# Learning a binding surface one mutant at a time

Which part of the target does the binder cover? It lies across a mixed surface of helices, strand and loop, where aromatic and greasy side chains sit among polar and charged ones. The target is the dinitrogenase iron-molybdenum cofactor biosynthesis domain-containing protein from an Ignavibacteriales bacterium. The binder is a 63-residue minibinder.

Target sequence: MNQRIAVAIEELPGNIYVVAENFSRCSKFVVCEINSKKIVVQKETYFNPLNGHQKSQSQLPGYINQFDVDYIIAGVMDKKTLSNFHQFRINVITAPKLQFKDALEQFLFGKLNRYVEKIEEDN

Starting design: SAEEKRKIKKPYYDRAAVLIEENGISDDASQRIFMHLPAIVEKGDKTPEEAFEEAKRQVEANA

Predicted structure:
């Protein structure tokens, strides 16, 4: 079975994609489908339709659920947003400011496992 | 395919996200609205705005 992930992106000058430092400031989502050999077989970039809306963070998990992802690599987020991701069975990796290429590579080789946010039992 | 279904649903999710923000809908209600969208979109007879209103009505009916 292929694995699917999202990366919450903030775009820096020079068209450099980094994991947004604060999840509420992400402007794009890069969604990757990865096969069992750790090869990215599909990659698509989506604009965040709520970019510029400071209070939008906690509604984003429901919006992101449409991408059918197992993980999201993102920056700092509040507890309610984290809880909403977990309710949709989306694991959250907190890895702000990594360049997209580095975040993807580290994910593929299991280097981000220690940054997976723990699921609370009584969410 | 799953990819084709996601592409069909995306404009509906985009519009719903904007309308949720514009109408000041609560976080709990917004998550339920997103949960209702797939079935409404699959029927194929609604615009994004109509699908949002139907999802919102379903959430309110189950509140």
């Amino acid at each position: 079975m292929n694995q699917r992930i999202a990366v919450a992106i903030e775009e820096l000058p020079g068209n450099i994609y980094v994991v947004a430092e604060n999840f509420s400031r992400c402007s794009k989502f890069v969604v990757c489908e990865i096969n069992s050999k750790k090869i990215v077989v599909q990659k698509e970039t989506y604009f965040n339709p709520l970019n510029g809306h400071q209070k939008s963070q906690s509604q984003l998990p429901g919006y992101i659920n449409q991408f059918d992802v197992d993980y999201i690599i993102a920056g700092v987020m509040d507890k309610k947003t984290l809880s909403n991701f977990h309710q949709f069975r989306i694991n959250v990796i907190t890895a702000p400011k990594l360049q997209f290429k580095d975040a993807l590579e580290q994910f593929l080789f299991g280097k981000l496992n220690r940054y997976v946010e723990k699921i609370e039992e009584d969410n | 395919s799953a990819e084709e279904k996601r592409k069909i649903k995306k404009p509906y999710y985009d519009r719903a996200a904007v309308l949720i923000e514009e109408n000041g809908i609560s976080d709990d209600a917004s998550q339920r609205i997103f949960m209702h969208l797939p079935a409404i979109v699959e029927k194929g007879d609604k615009t994004p705005e109509e699908a949002f209103e139907e999802a919102k009505r379903q959430v309110e009916a189950n509140a």

Helix 1 of the binder runs past the target's Gln42, Glu44 and Tyr46, then Tyr63, then the loop at Pro49 and Leu50. Helix 2 lies near the target's Ser58, Gly62, Lys80, Asn84 and Phe88. The structures are computed models, and each mutation's effect on binding is likewise judged by computation, not by experiment. Every mutant is built on the running best, which is replaced only when a mutant is predicted to beat it.

## 1. Lys7Glu

Problem: Position 7 is on helix 1 of the binder, near the strand end of the site. What happens when its positive charge becomes negative?

Solution: Lys7Glu is predicted to be tolerated, with affinity about unchanged, and the running best stays as it was. Lys7 has no steady contact with the target. Glu7 comes close to the target's Glu44, a like charge. The edge of the site probably absorbs this mild repulsion.

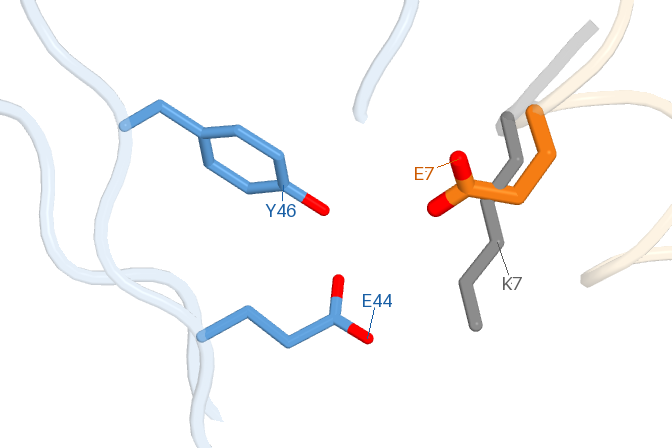
Close-up of Lys7Glu, with the old side chain gray, the new one orange and the target's Glu44 and Tyr46 blue. Here and below, any dashes link polar atoms that lie close in one sampled model; the text counts only contacts that most of the models share.

## 2. Arg6Lys with Asp14Arg

Problem: Both positions are on helix 1. One mutation keeps a positive charge, and the other turns a negative charge positive. Can the pair be accommodated?

Solution: The double mutant falls far behind in the prediction and is dropped. In the running best, Arg6 forms a salt bridge with the target's Asp68 and lies against Phe67, while Asp14 hydrogen-bonds to Tyr63. In the mutant, neither new side chain is placed reliably. The charge reversal at 14 may be the harsher change, but the pair was never separated.

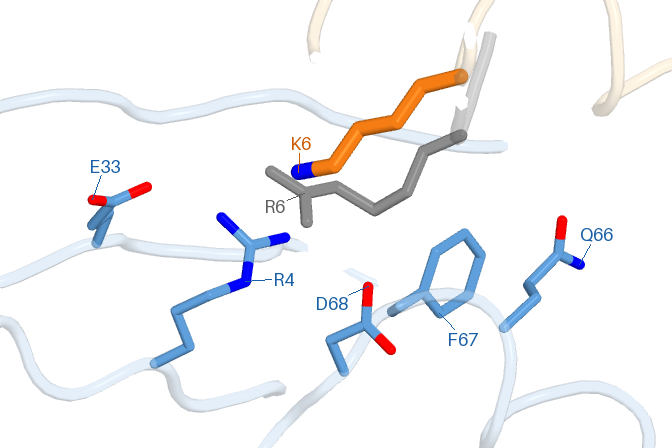
Close-up of Arg6Lys, laid onto the earlier design's pose, with the target's Arg4, Glu33, Gln66, Phe67 and Asp68.

## 3. Glu21Gln with Met35Leu

Problem: Position 21 is near the end of helix 1, by the target's loop, and position 35 is on helix 2. What do a neutral side chain at 21 and a leucine at 35 do together?

Solution: This pair is predicted to be advantageous, by a plain margin, and becomes the running best. Glu21 touches the target's His53, whereas Gln21 reaches Leu50, Lys55 and Gln59. Leu35 keeps Met35's contact with Phe88, and Glu3 of the binder loses its hydrogen bond to Gln42. Uncharged Gln21 perhaps suits this loop better, though the gain belongs to the pair.

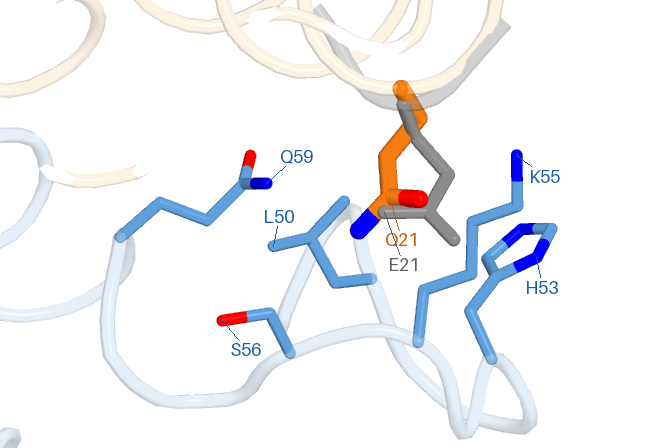
Close-up of Glu21Gln, with the target's Leu50, His53, Lys55, Ser56 and Gln59.

## 4. Tyr13Asn

Problem: Tyr13 is midway along helix 1. Can a small polar side chain replace its aromatic ring?

Solution: No: predicted affinity falls sharply, and Tyr13 is kept. Both the old and new side chains touch the target's Tyr63 and Gln66. Asn13 is much smaller and has no ring, so it probably fills this spot poorly. Elsewhere, Glu3 regains its hydrogen bond to Gln42 while Asp27 loses contact with Ser58.

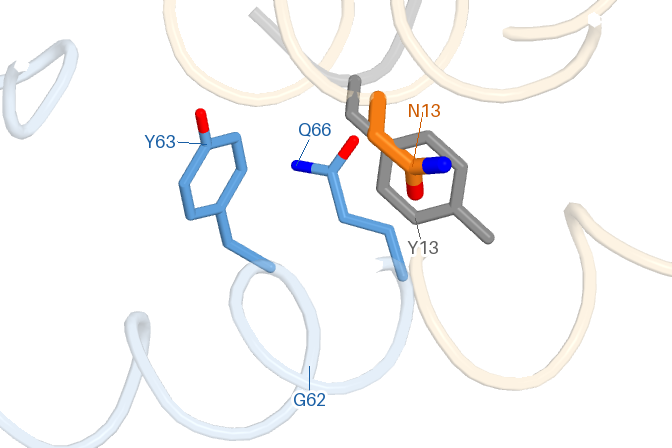
Close-up of Tyr13Asn, with the target's Gly62, Tyr63 and Gln66.

## 5. Tyr13Gln with Phe34Gln

Problem: Position 13 is on helix 1 and position 34 on helix 2, both facing the target's Tyr63. What if both aromatics become glutamine?

Solution: The mutant is predicted to be severely damaging, so the running best is unchanged. Tyr13 rests on Tyr63 and Gln66, and Phe34 on Gly62 and Tyr63. Neither glutamine settles into a dependable position. Losing two aromatic rings is a likely cause, and the previous mutant already points to position 13. The share due to 34 stays unknown.

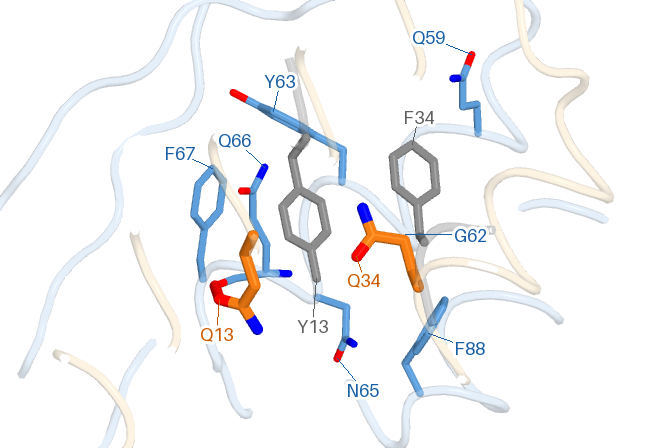
Close-up of Phe34Gln and Tyr13Gln, with the target's Gln59, Gly62, Tyr63, Asn65, Gln66, Phe67 and Phe88.

## 6. Ala17Lys

Problem: Ala17 is a tiny side chain on the part of helix 1 that faces the target's loop. Is there room for a long, charged one?

Solution: Apparently not, since Ala17Lys comes out far behind in the prediction and is not kept. Ala17 only grazes the target's Pro49, Leu50, Gln59 and Tyr63, and Lys17 has no reliable modelled placement. Its length, its charge or both may be at odds with this close, partly greasy spot.

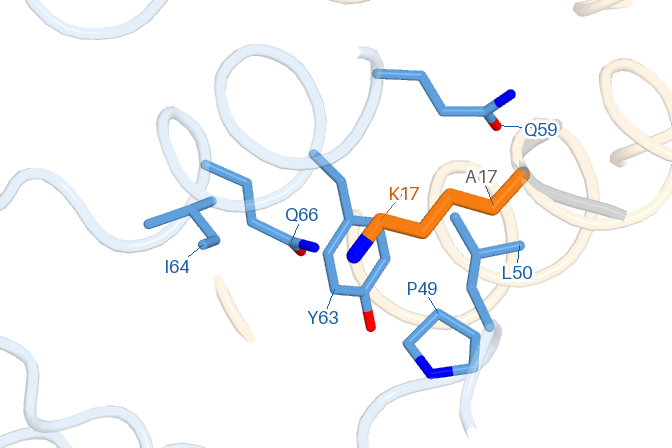
Close-up of Ala17Lys, laid onto the earlier design's pose, with the target's Pro49, Leu50, Gln59, Tyr63, Ile64 and Gln66.

## 7. Phe34Tyr

Problem: Phe34 is on helix 2. What does adding a single hydroxyl to its ring do?

Solution: Predicted affinity rises by a large margin, and Phe34Tyr is carried forward in the new running best. Tyr34 keeps the contacts with the target's Gly62 and Tyr63 and adds a hydrogen bond to Gln59. Glu3 also gains one to Tyr46. The likely benefit is a polar partner gained without giving up the aromatic ring.

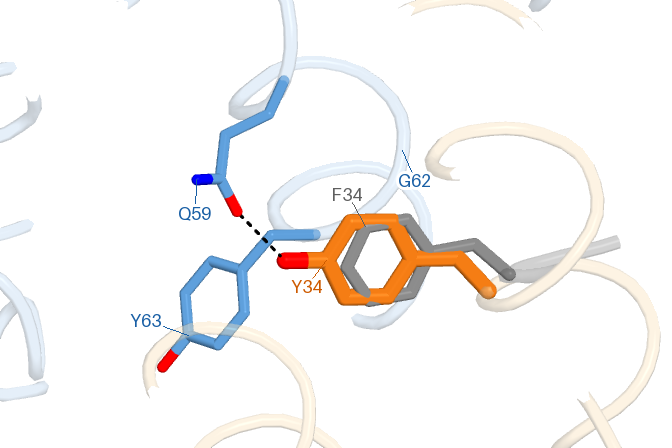
Close-up of Phe34Tyr, with the target's Gln59, Gly62 and Tyr63.

## 8. Lys10Met with Gln21Ile

Problem: Both positions are on helix 1. Do greasy side chains serve better than the polar ones there?

Solution: Neither better nor worse: the pair is predicted to be tolerated, and the running best stands. Met10 keeps Lys10's contacts with the target's Tyr46 and Phe67 and adds Tyr63. Ile21 touches Leu50 but gives up Gln21's contacts with Gln54 and Lys55, including a hydrogen bond to the backbone of Lys55. Greasy contact may offset lost polar contact here.

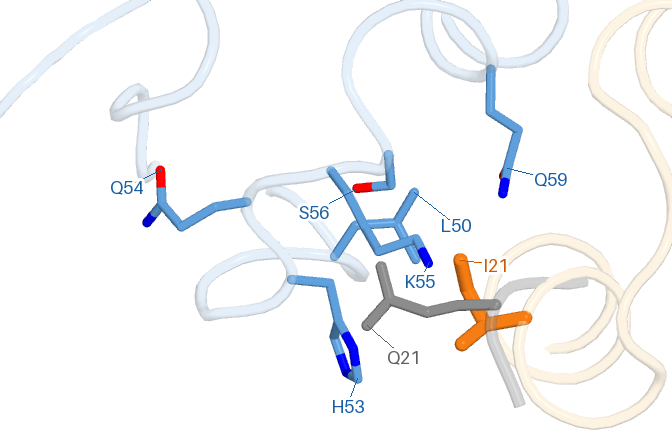
Close-up of Gln21Ile, with the target's Leu50, His53, Gln54, Lys55, Ser56 and Gln59.

## 9. His36Arg

Problem: Position 36 is on helix 2. Does a larger, positively charged side chain matter there?

Solution: His36Arg comes out level in the prediction and is not adopted. Neither His36 nor Arg36 makes a steady contact with the target, which fits the flat result. Ile20 of the binder gains a contact with Gln59, with no visible benefit.

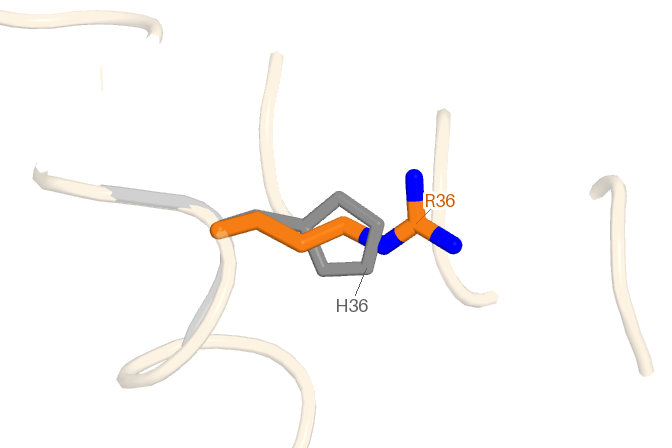
Close-up of His36Arg, where no target residue is close enough to be drawn.

## 10. Glu3Met

Problem: Glu3 is near the start of helix 1, by the target's strands. Can an uncharged, greasy side chain take over?

Solution: It can, without gain: predicted affinity holds steady, and Glu3 stays. Glu3 hydrogen-bonds to the target's Tyr46 but sits near the like-charged Glu44. Met3 gives up that bond and lies against Gln42 and Glu44. Arg6 meanwhile gains a hydrogen bond to Tyr46 and loses its salt bridge with Asp68. Relief from repulsion may balance the lost polar contacts.

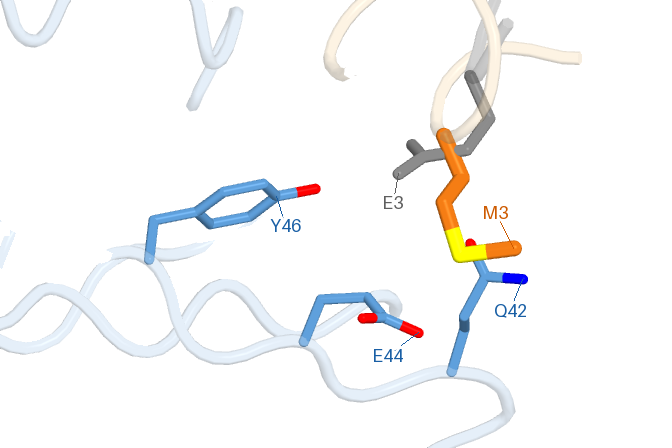
Close-up of Glu3Met, with the target's Gln42, Glu44 and Tyr46.

## 11. Lys10Trp

Problem: Lys10 on helix 1 lies near aromatic target residues. Does a large aromatic side chain fit among them?

Solution: Lys10Trp is predicted to be strongly damaging, and Lys10 remains. Trp10 keeps the contact with the target's Tyr46 and gains a hydrogen bond to Tyr63, but loses Phe67. Around it, Arg6 trades its salt bridge with Asp68 for one with Glu44, and Asp14 leaves Pro49. The bulk of tryptophan probably disturbs its neighbours.

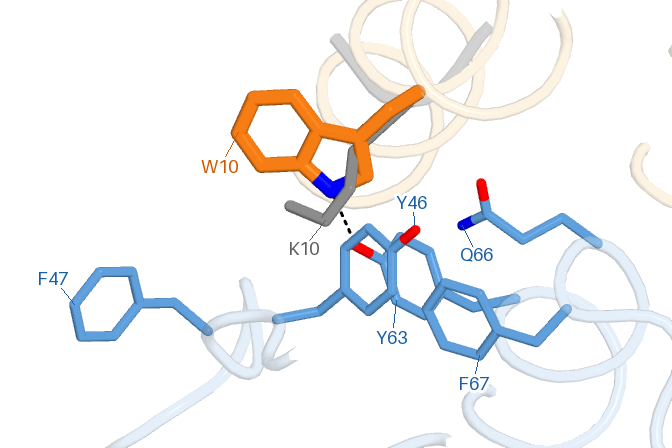
Close-up of Lys10Trp, with the target's Tyr46, Phe47, Tyr63, Gln66 and Phe67.

## 12. Ala17Met

Problem: Position 17 on helix 1 comes up again, now with a side chain that is long but uncharged. Does that fare well?

Solution: Ala17Met comes out plainly behind in the prediction, so Ala17 is retained. Ala17 touches the target's Leu50, and Met17 adds Pro49 and Tyr63. Yet Glu3 loses its hydrogen bond to Tyr46, and Arg6 swaps Asp68 for Glu44. The extra size may push helix 1 out of its best fit.

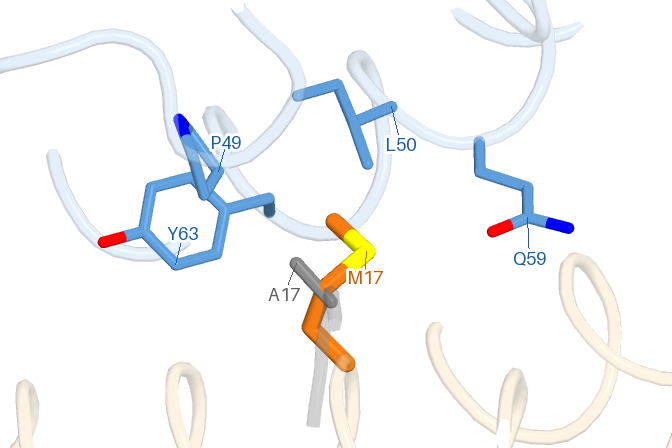
Close-up of Ala17Met, with the target's Pro49, Leu50, Gln59 and Tyr63.

## 13. Lys10Arg with Asp27Asn

Problem: Position 10 on helix 1 keeps its positive charge, while position 27, at the start of helix 2, loses its negative one. Does the pair change binding?

Solution: Hardly at all: the double mutant is predicted to be tolerated, and it does not replace the running best. Arg10 keeps the target's Tyr46 but not Phe67. Asn27 preserves Asp27's hydrogen bonds to Ser58 and Asn84 and its contact with Lys80. Similar size and polarity at both positions probably explain the small effect.

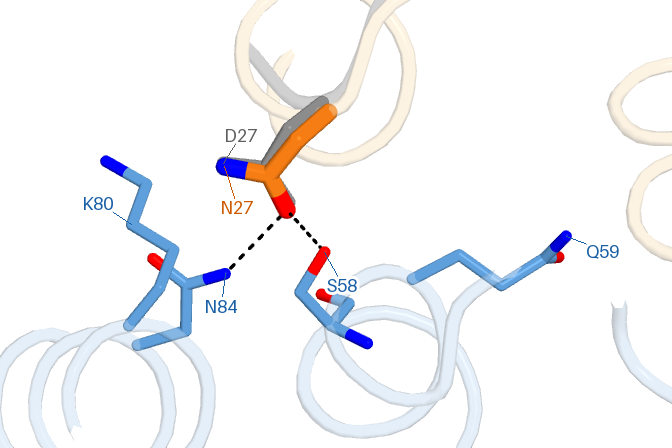
Close-up of Asp27Asn, with the target's Ser58, Gln59, Lys80 and Asn84.

## 14. Asp27Tyr

Problem: Position 27 now receives a large aromatic side chain. Can it do the work of the small acid?

Solution: The prediction says no, by a wide margin, and Asp27 is kept. Tyr27 still touches the target's Ser58, Lys80 and Asn84 and hydrogen-bonds to Asn84, but the hydrogen bond to Ser58 is gone. Gln21 also loses its bond to the backbone of Lys55. Tyrosine is probably too bulky for this polar spot.

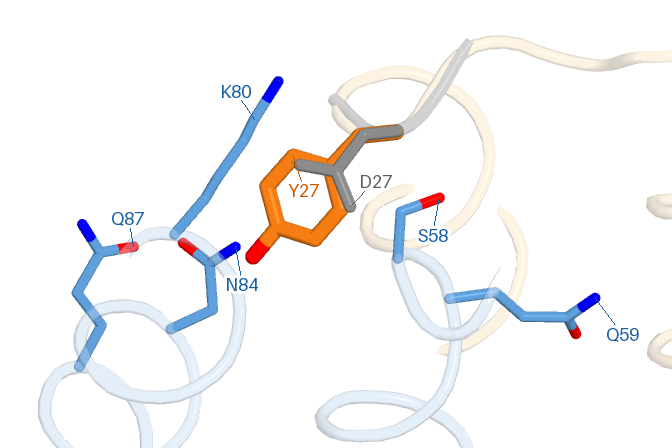
Close-up of Asp27Tyr, with the target's Ser58, Gln59, Lys80, Asn84 and Gln87.

## 15. Ala17Phe with Leu37Ile

Problem: Position 17 on helix 1 takes an aromatic ring, and position 37 on helix 2 a leucine-to-isoleucine swap. Does the ring find a home?

Solution: The pair is predicted to be badly damaging and is set aside. Phe17 touches more of the target than Ala17 did, adding Pro49, Gln59, Leu60 and Tyr63 to Leu50. But Glu3 loses Tyr46, and Gln21 loses the backbone of Lys55. Position 37 has no steady target contact either way, so the bulk at 17 is the likelier cause, though the two were not separated.

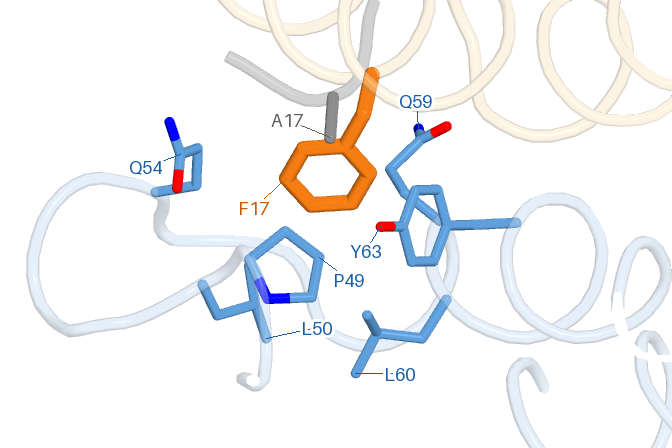
Close-up of Ala17Phe, with the target's Pro49, Leu50, Gln54, Gln59, Leu60 and Tyr63.

## 16. Asp27Asn

Problem: What does Asp27Asn, at the start of helix 2, do on its own?

Solution: Predicted affinity is about the same, and the running best keeps Asp27. Asn27 retains the hydrogen bonds to the target's Ser58 and Asn84, adds one to the backbone of Ser58, and still touches Lys80. A negative charge therefore seems unnecessary here, while small size and polarity seem to suffice.

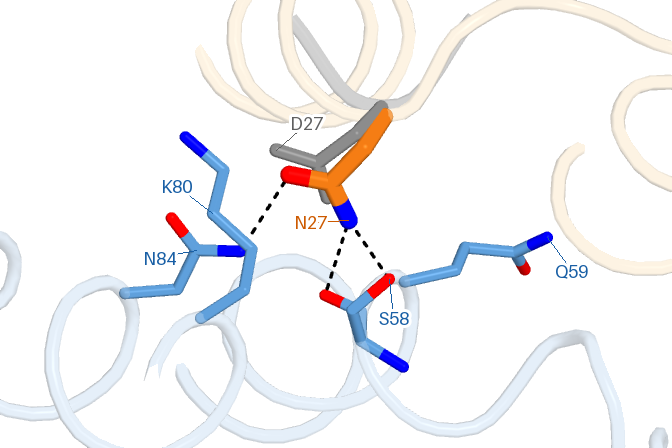
Close-up of Asp27Asn, with the target's Ser58, Gln59, Lys80 and Asn84.

## The overall best

The best design carries Glu21Gln, Met35Leu and Phe34Tyr, and is predicted to bind far better than the starting design.

Final design: SAEEKRKIKKPYYDRAAVLIQENGISDDASQRIYLHLPAIVEKGDKTPEEAFEEAKRQVEANA

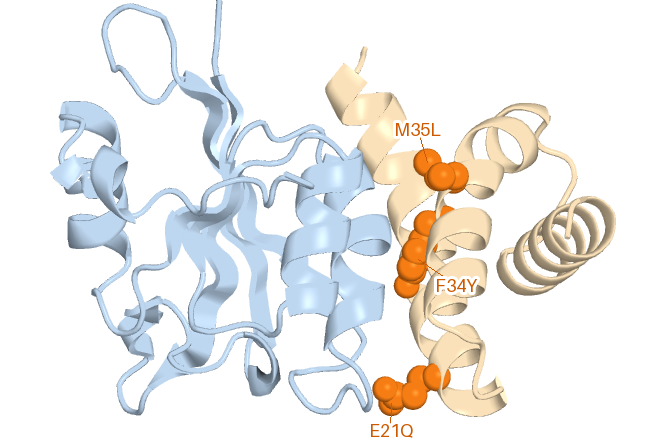
The whole final complex, with the target pale blue, the binder pale orange and the side chains that differ from the start as orange spheres.

## What this target wants from a binder

The predictions favor aromatic side chains around the target's Tyr63. Tyr13 should stay, since asparagine alone is costly there, and tyrosine at 34 beats phenylalanine, probably by reaching Gln59 as well. Position 17 calls for something tiny: lysine and methionine both fall behind, as does phenylalanine in a pair, even where contacts increase. Position 27 wants a small polar side chain that can hydrogen-bond to Ser58 and Asn84. Aspartate and asparagine serve equally, but tyrosine does not.

Position 10 accepts lysine, and seemingly methionine or arginine, each tested only in a pair, but tryptophan should be avoided. Gln21 and Leu35 improved the design together, so their separate worth is open. Arg6 and Asp14 are best left alone, because changing both is costly and the culprit is unknown. Positions 3, 7 and 36 tolerate the single mutations tried, so they offer freedom but no demonstrated gain. Above all, more contact is not always better: a side chain must also leave its neighbours' contacts in place.